# Nanobody edits against a helical face of an HPt domain

An aspartate lying between a leucine and an arginine on one helix marked this site on an HPt domain-containing protein from the Terrabacteria group. All structures and outcomes below were computed, and none was measured.

Target sequence: MDREQQVKLNFLEEAEAYYDRMESALLGGRQGDGDASNLDEVLRAAHSIKGGAAMMGFTPLSRVAHRLEDFLKILRARHGLAPLATDLETLLLQGVDSLRRVNQQHRLGRVVEESWLEREVYPPLRH

Starting nanobody (VHH): QVQLVESGGGLVQAGGSLRLSCAASGSIEDFHYMGWYRQAPGKQRELVATIRRGGTENYADSVKGRFTISRDNAKNTVYLQMNSLKPEDTAVYYCRHIYREGRKYTGYWGQGTQVTVSS

Folding the sequences together gives this model.
């Protein structure tokens, strides 16, 4: 395995920690009043995945992270510090699950086709 | 429609133990998260513990080392073992299950069970 491939695989492995932190923030709600730091944590993680995936050439992963990031920015602007509704929480969890699914395809060495993304990933994110 | 049935709450002296159970009634074959939340009088509902399908556990700092979440996959039941209880643990405890149904996540809440810890 060459050095470039190892760096790419290390990124995909490290990304799982970002997904774990995103889920913990979404599920944990520190004060239960829609703490902005929880949304900010998810937003920062999405931003990091978007940039890191782009740098490593994982374009499908970067695109899903970008869409999640854009949605989070809209929620932050609209909701401020207000509590997230239950349906928004579950929608964001679907977004994180989408990141994990695409990440897994990259780890398996699979080519992630746009048609696969349209069928398996994007429909949850359009909610 | 999934219904969640909580049990095991009650009155206990400080330092005591309780074990909460939450079973899903209804036909759901796959879950993504199970967990416990609590709401004390005049406070917002807060996370106590979660367990993910893969077995990963997460705890609020205030309960680490004292509470243990576990599950029985065959029964779709989550448990919360609460040891070394303190008056500050007094709250209504709610279980939550989050299921993945096709491409959509659906969350369900239990009705709550009262835990009262006397000093």
């Amino acid at each position: 395995m060459d050095r470039e491939q190892q760096v790419k695989l290390n990124f995909l492995e490290e990304a799982e920690a970002y997904y774990d932190r995103m889920e913990s923030a979404l599920l944990g709600g520190r004060q239960g009043d829609g703490d902005a730091s929880n949304l900010d944590e998810v937003l920062r993680a999405a931003h990091s995945i978007k940039g890191g995936a782009a740098m490593m050439g994982f374009t499908p992963l970067s695109r899903v992270a970008h869409r999640l990031e854009d949605f989070l920015k809209i929620l932050r602007a609209r909701h401020g510090l207000a509590p997230l509704a239950t349906d928004l929480e579950t929608l964001l969890l679907q977004g994180v699950d989408s990141l994990r699914r695409v990440n897994q395809q990259h780890r398996l060495g699979r080519v992630v086709e746009e048609s696969w993304l349209e069928r398996e990933v994007y429909p949850p994110l359009r909610h | 429609q999934v219904q969640l049935v909580e049990s095991g709450g009650g009155l206990v002296q400080a330092g005591g133990s309780l074990r909460l159970s939450c079973a899903a009634s209804g036909s759901i074959e796959d879950f993504h998260y199970m967990g416990w939340y609590r709401q004390a009088p005049g406070k917002q509902r807060e996370l106590v513990a979660t367990i993910r399908r893969g077995g990963t556990e997460n705890y609020a700092d205030s309960v680490k080392g004292r509470f243990t979440i576990s599950r029985d996959n065959a029964k779709n039941t989550v448990y919360l073992q609460m040891n070394s209880l303190k008056p500050e643990d007094t709250a209504v405890y709610y279980c939550r299950h989050i299921y993945r149904e096709g491409r959509k996540y659906t969350g369900y809440w239990g009705q709550g069970t009262q835990v009262t810890v006397s000093s």

Numbering is sequential along each chain, not an antibody scheme. The binder's CDR3 lay against that aspartate, target D97, and its neighbors L93 and R101, while CDR1 and CDR2 faced target E23 and L27. Every edit was to the binder. Each variant was compared with the reference, the best design so far.

## Y99I

Y99 in CDR3 had no stable target contact. With isoleucine there, predicted affinity held about steady, and the reference stayed. I99 was equally disengaged, which probably explained the indifference, although binder T50 gained packing on target L27.

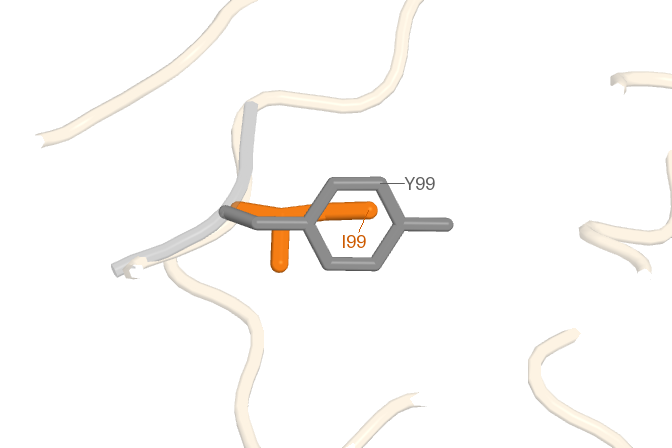
Y99I, with the old side chain gray and the new one orange; target residues, blue in close-ups, are too distant to appear. Here and below, any dashes link polar atoms that lie close in one sampled model; the description keeps to bonds found in a majority of the models.

## Y33W and R52G

Y33 in CDR1 hydrogen-bonded to target E23 and packed against E23 and L27. R52 in CDR2 formed salt bridges with target D20 and E23, near the like-charged target R100. The variant underperformed the reference in predicted binding. It could not be placed reliably, so neither the added bulk nor the lost charge could be singled out.

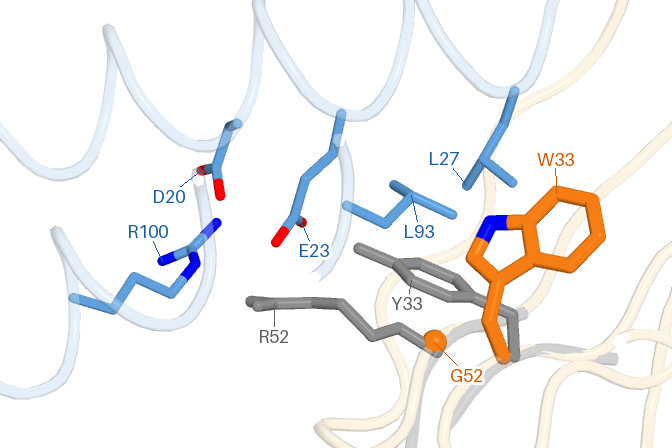
Y33W and R52G laid onto the earlier pose, with target D20, E23, L27, L93 and R100.

## Y33I, R96Y, R100Q and Y105N

Besides Y33, these edits replaced three CDR3 residues. R96 paired with target E89, R100 paired with target D97, and Y105 lay across target L93, Q94 and D97, hydrogen-bonding to the last. Predicted affinity fell sharply, and no dependable pose emerged. Removing two salt bridges and two aromatic contacts probably left too little to anchor the binder.

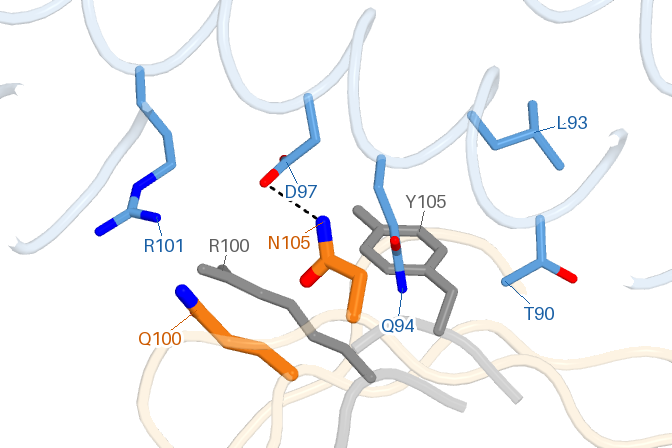
Y105N and R100Q, with target T90, L93, Q94, D97 and R101.

## T56P and R100K

T56 in CDR2 made no lasting contact, while binder R100 bridged to target D97 close to the positive target R101. The edits increased predicted affinity, and this variant became the reference.

P56 stayed out of contact, and K100 kept the bridge without the close approach to R101. Binder R103 gained a salt bridge to D97 and a hydrogen bond to target S98, and binder H32 bonded to target E23. Y33 lost its E23 contacts and Y105 its bond to D97. Better charge placement may have helped, but neither edit was tested alone.

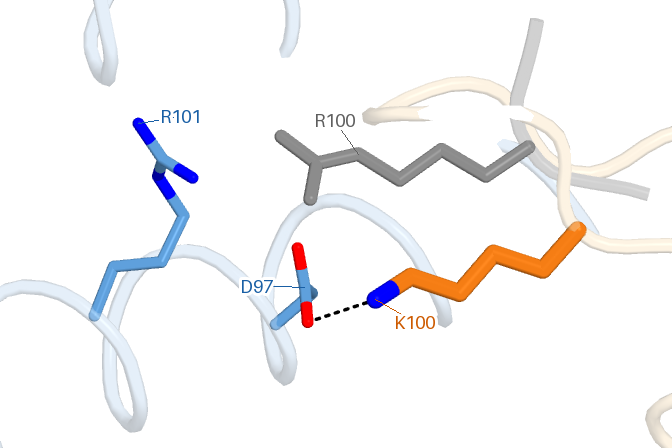
R100K, with target D97 and R101.

## R52S, K100R, R103G and Y105R

R52 now engaged target E23 and S24, K100 held target D97, and Y105 covered target T90, L93, Q94 and D97. R103 in CDR3 bonded to target Q94, D97, S98 and the E120 backbone, and leaned on R101. The variant was classed as strongly affinity-reducing in the prediction. Its pose was unresolved, plausibly because several anchors went at once.

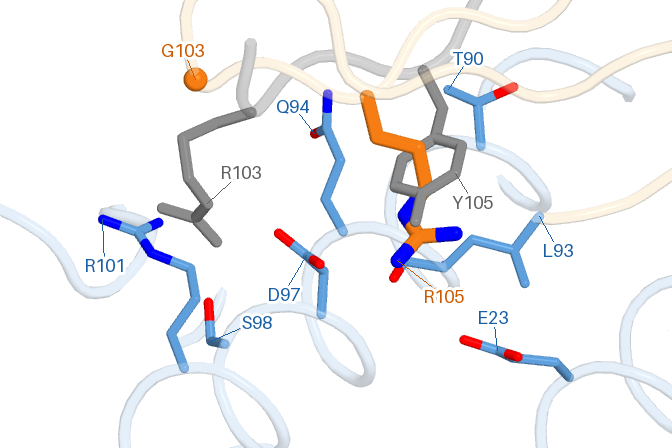
Y105R and R103G, with target E23, T90, L93, Q94, D97, S98 and R101.

## Y33F, K100G, R103L and Y105M

Y33 packed on target L27 and bonded to its backbone, while the other three residues surrounded target D97. Computationally, this set looked like a downgrade.

In a shifted pose, F33 packed against target E23, L27 and L93, and M105 covered L93, Q94 and D97. G100 lost contact and L103 only grazed the target. Losing both salt bridges to D97 probably outweighed the new packing.

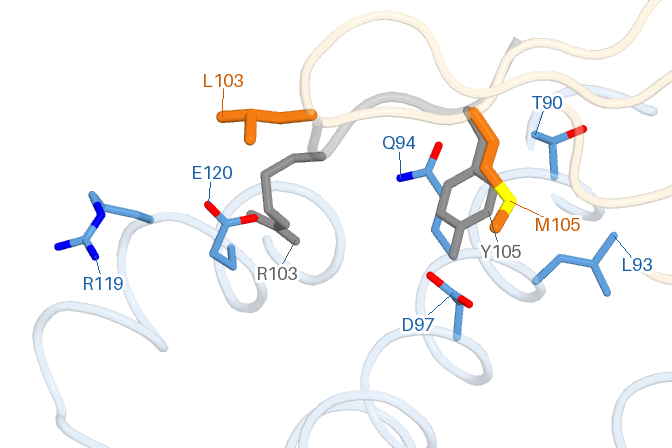
R103L and Y105M, with the old binder laid onto the new pose and target T90, L93, Q94, D97, R119 and E120.

## R52Y and R103E

These arginines formed salt bridges with target E23 and D97, respectively. The variant fell far short of the reference in predicted binding and had no trustworthy pose. Glutamate near target D97 and E120 could have been repelled, although the tyrosine's share was unknown.

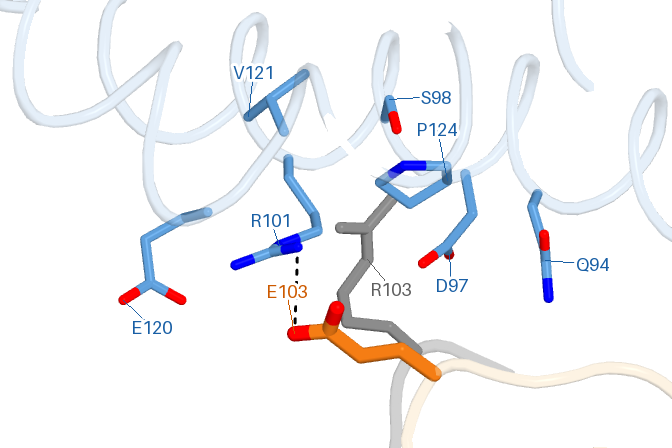
R103E, with target Q94, D97, S98, R101, E120, V121 and P124.

## R52L, R53S, R103H and G107T

Alongside the two engaged arginines, R52 and R103, this variant changed R53 in CDR2, which had no stable contact, and G107 in CDR3, which brushed target T90. Predicted affinity went down.

L52 and S53 made no lasting contact, and T107 packed on target T86. H103 hydrogen-bonded to target Q94, D97 and R101. The loss may have reflected two salt bridges given up with nothing in return at position 52.

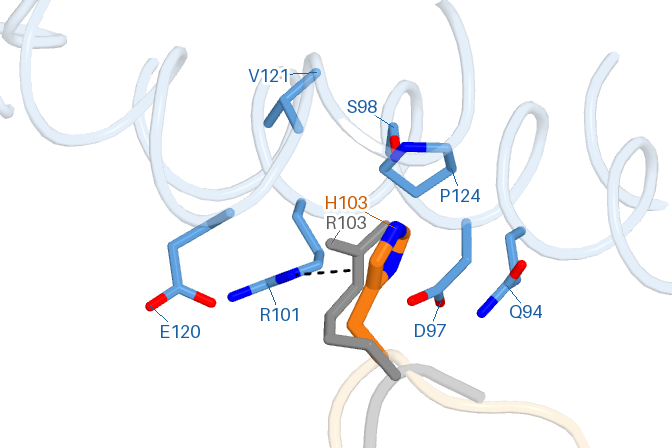
R103H, with target Q94, D97, S98, R101, E120, V121 and P124.

## Y33G and Y105N

Y33 rested on target L27, and Y105 on the helix carrying target L93. The edits greatly decreased predicted affinity and left the pose uncertain. Both rings probably supplied buried surface that small residues could not replace.

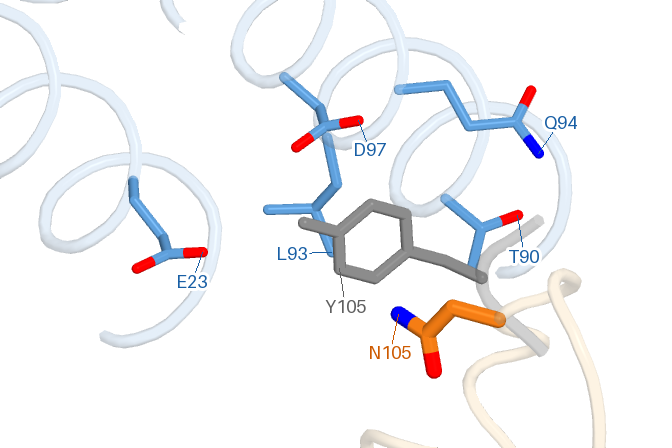
Y105N laid onto the earlier pose, with target E23, T90, L93, Q94 and D97.

## H32F

H32 in CDR1 hydrogen-bonded to target E23. The edit was predicted to be affinity-reducing. F32 packed on target L93 and D97 in a shifted pose, while binder K100 and R103 both lost their salt bridges to D97. The ring appeared to gain its place at their expense.

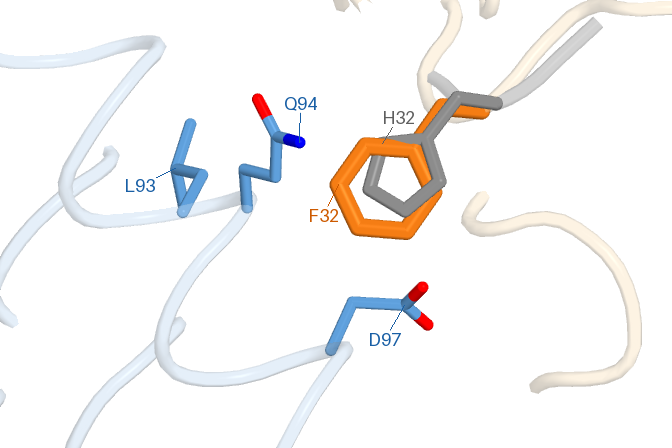
H32F, with the old binder laid onto the new pose and target L93, Q94 and D97.

## Y33F

This edit removed only the hydroxyl of Y33, a residue that packed on target L27 and bonded to its backbone. In the model it looked like an upgrade, and the variant became the reference. F33 kept the packing without the bond. Burying a hydroxyl beside leucine may have cost more than the bond repaid.

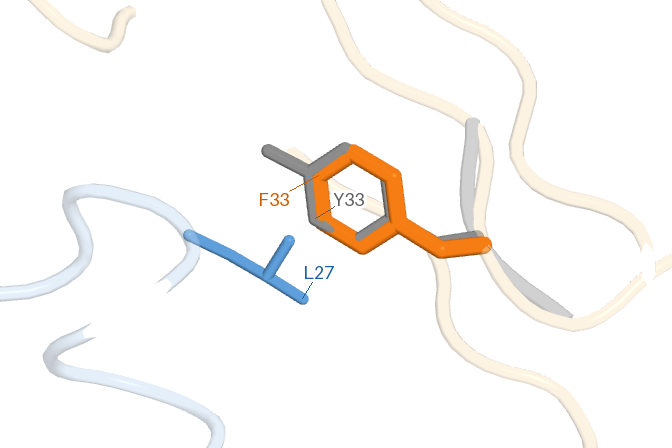
Y33F, with target L27.

## R103L

R103 still bridged to target D97 and bonded to target Q94, S98 and E120. The leucine variant badly underperformed the reference in predicted binding. L103 retained only packing on target R101, and new contacts elsewhere did not compensate. This isolated edit suggested that position 103 needed polar bonding.

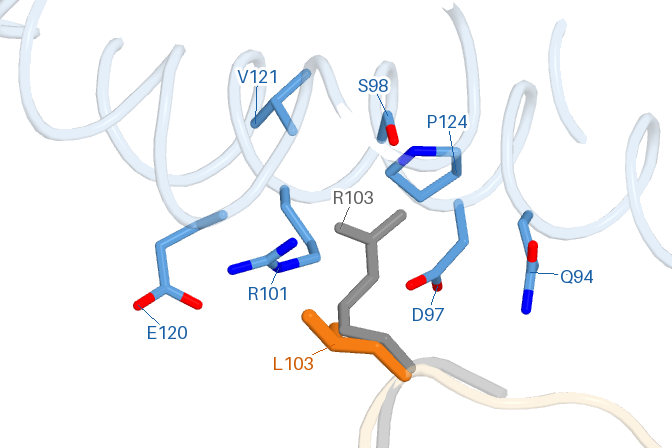
R103L, with target Q94, D97, S98, R101, E120, V121 and P124.

## I98L, R103K, K104Y and G107T

Within CDR3, I98 packed on target L93 and R103 held its polar network. K104 grazed target Q94, and G107 grazed target T86 and T90. Predicted affinity dropped steeply.

L98, Y104 and T107 made only glancing contacts. K103 turned to target R119 and E120, leaving D97 and S98. Positive charge alone apparently did not secure that network, though the looser packing at 98 may also have mattered.

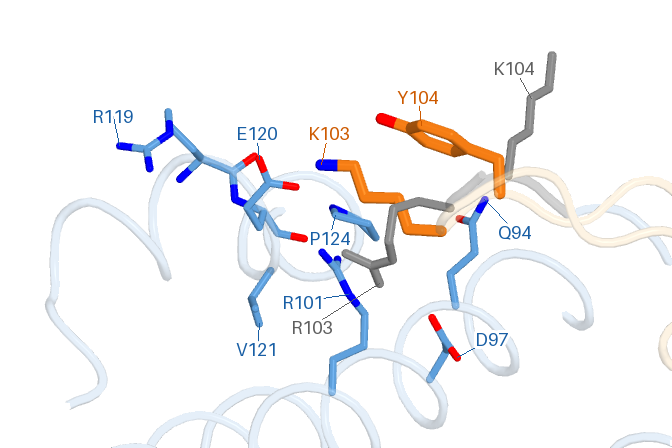
R103K and K104Y, with target Q94, D97, R101, R119, E120, V121 and P124.

## H32F, R52F, R103H and G107D

H32 and R52 both made polar contacts with target E23, R103 bridged to target D97, and G107 skimmed target T86 and T90. Together the edits increased predicted affinity, giving a new reference.

F32 packed on target E23, L27 and L93, and F52 on E23, S24 and L27. H103 hydrogen-bonded to target Q94, D97 and S98 and packed against R101. D107 met target T90, and binder W109 met T86.

H32F and R103H had each appeared in less favorable variants, so context evidently mattered. The phenylalanines may have worked as a cluster around L27, while neutral histidine could have kept the bonding without repelling R101. No edit could be credited alone.

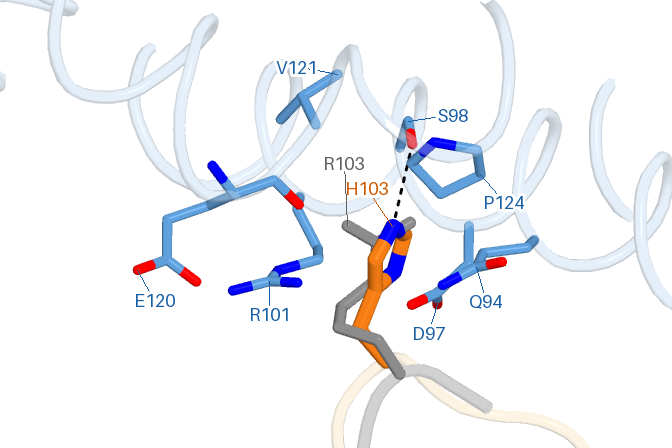
R103H, with target Q94, D97, S98, R101, E120, V121 and P124.

## F33V and F52E

Both rings packed on target L27, and F52 also covered target E23 and S24. The pair was predicted to be strongly affinity-reducing, and the reference stayed. V33 still touched L27, but E52 disengaged, and binder F32 and I98 lost their L27 packing. A smaller side chain and an acid near E23 probably broke up the cluster.

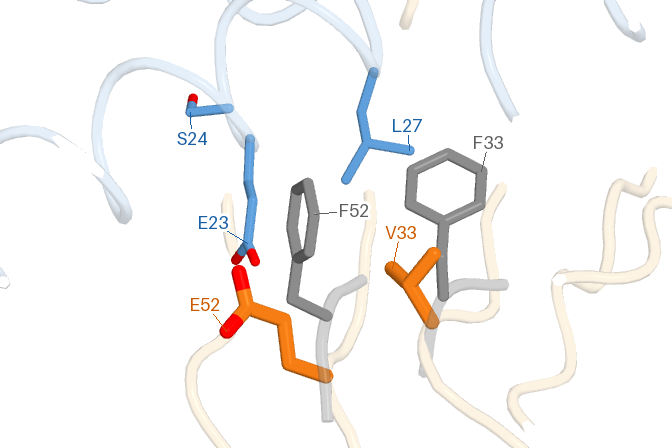
F52E and F33V, with target E23, S24 and L27.

## What the target wants

The best design carried H32F, Y33F, R52F, T56P, R100K, R103H and G107D. It was predicted to bind far better than the start, with a confidently modelled interface.

Final sequence: QVQLVESGGGLVQAGGSLRLSCAASGSIEDFFFMGWYRQAPGKQRELVATIFRGGPENYADSVKGRFTISRDNAKNTVYLQMNSLKPEDTAVYYCRHIYKEGHKYTDYWGQGTQVTVSS

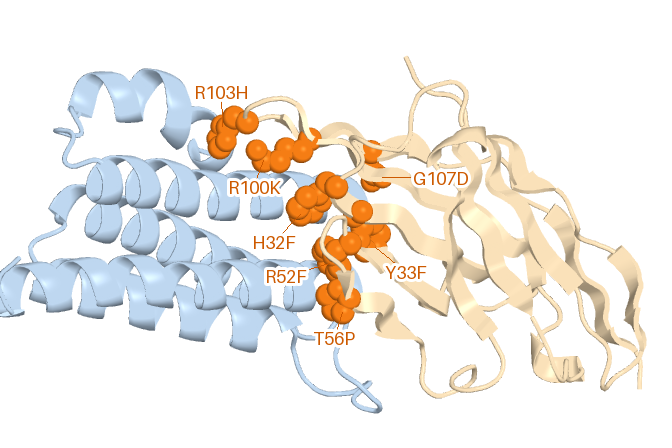
The final complex, with the target pale blue, the binder pale orange and side chains that differ from the start as orange spheres.

The predictions favored a nonpolar cover for target L27, supplied by phenylalanines at binder positions 32, 33 and 52 together with I98. Around target D97, they favored lysine at 100 for a salt bridge and histidine or arginine at 103, bonding to D97 and S98. The final interface also retained an aromatic Y105 across target T90, L93, Q94 and D97, and a positive R96 against target E89.

The predictions disfavored leucine at 103 and phenylalanine at 32 introduced alone. On the weaker evidence of combined edits, they also argued against acids at 52 or 103, small residues at 33, and giving up the ring at 105.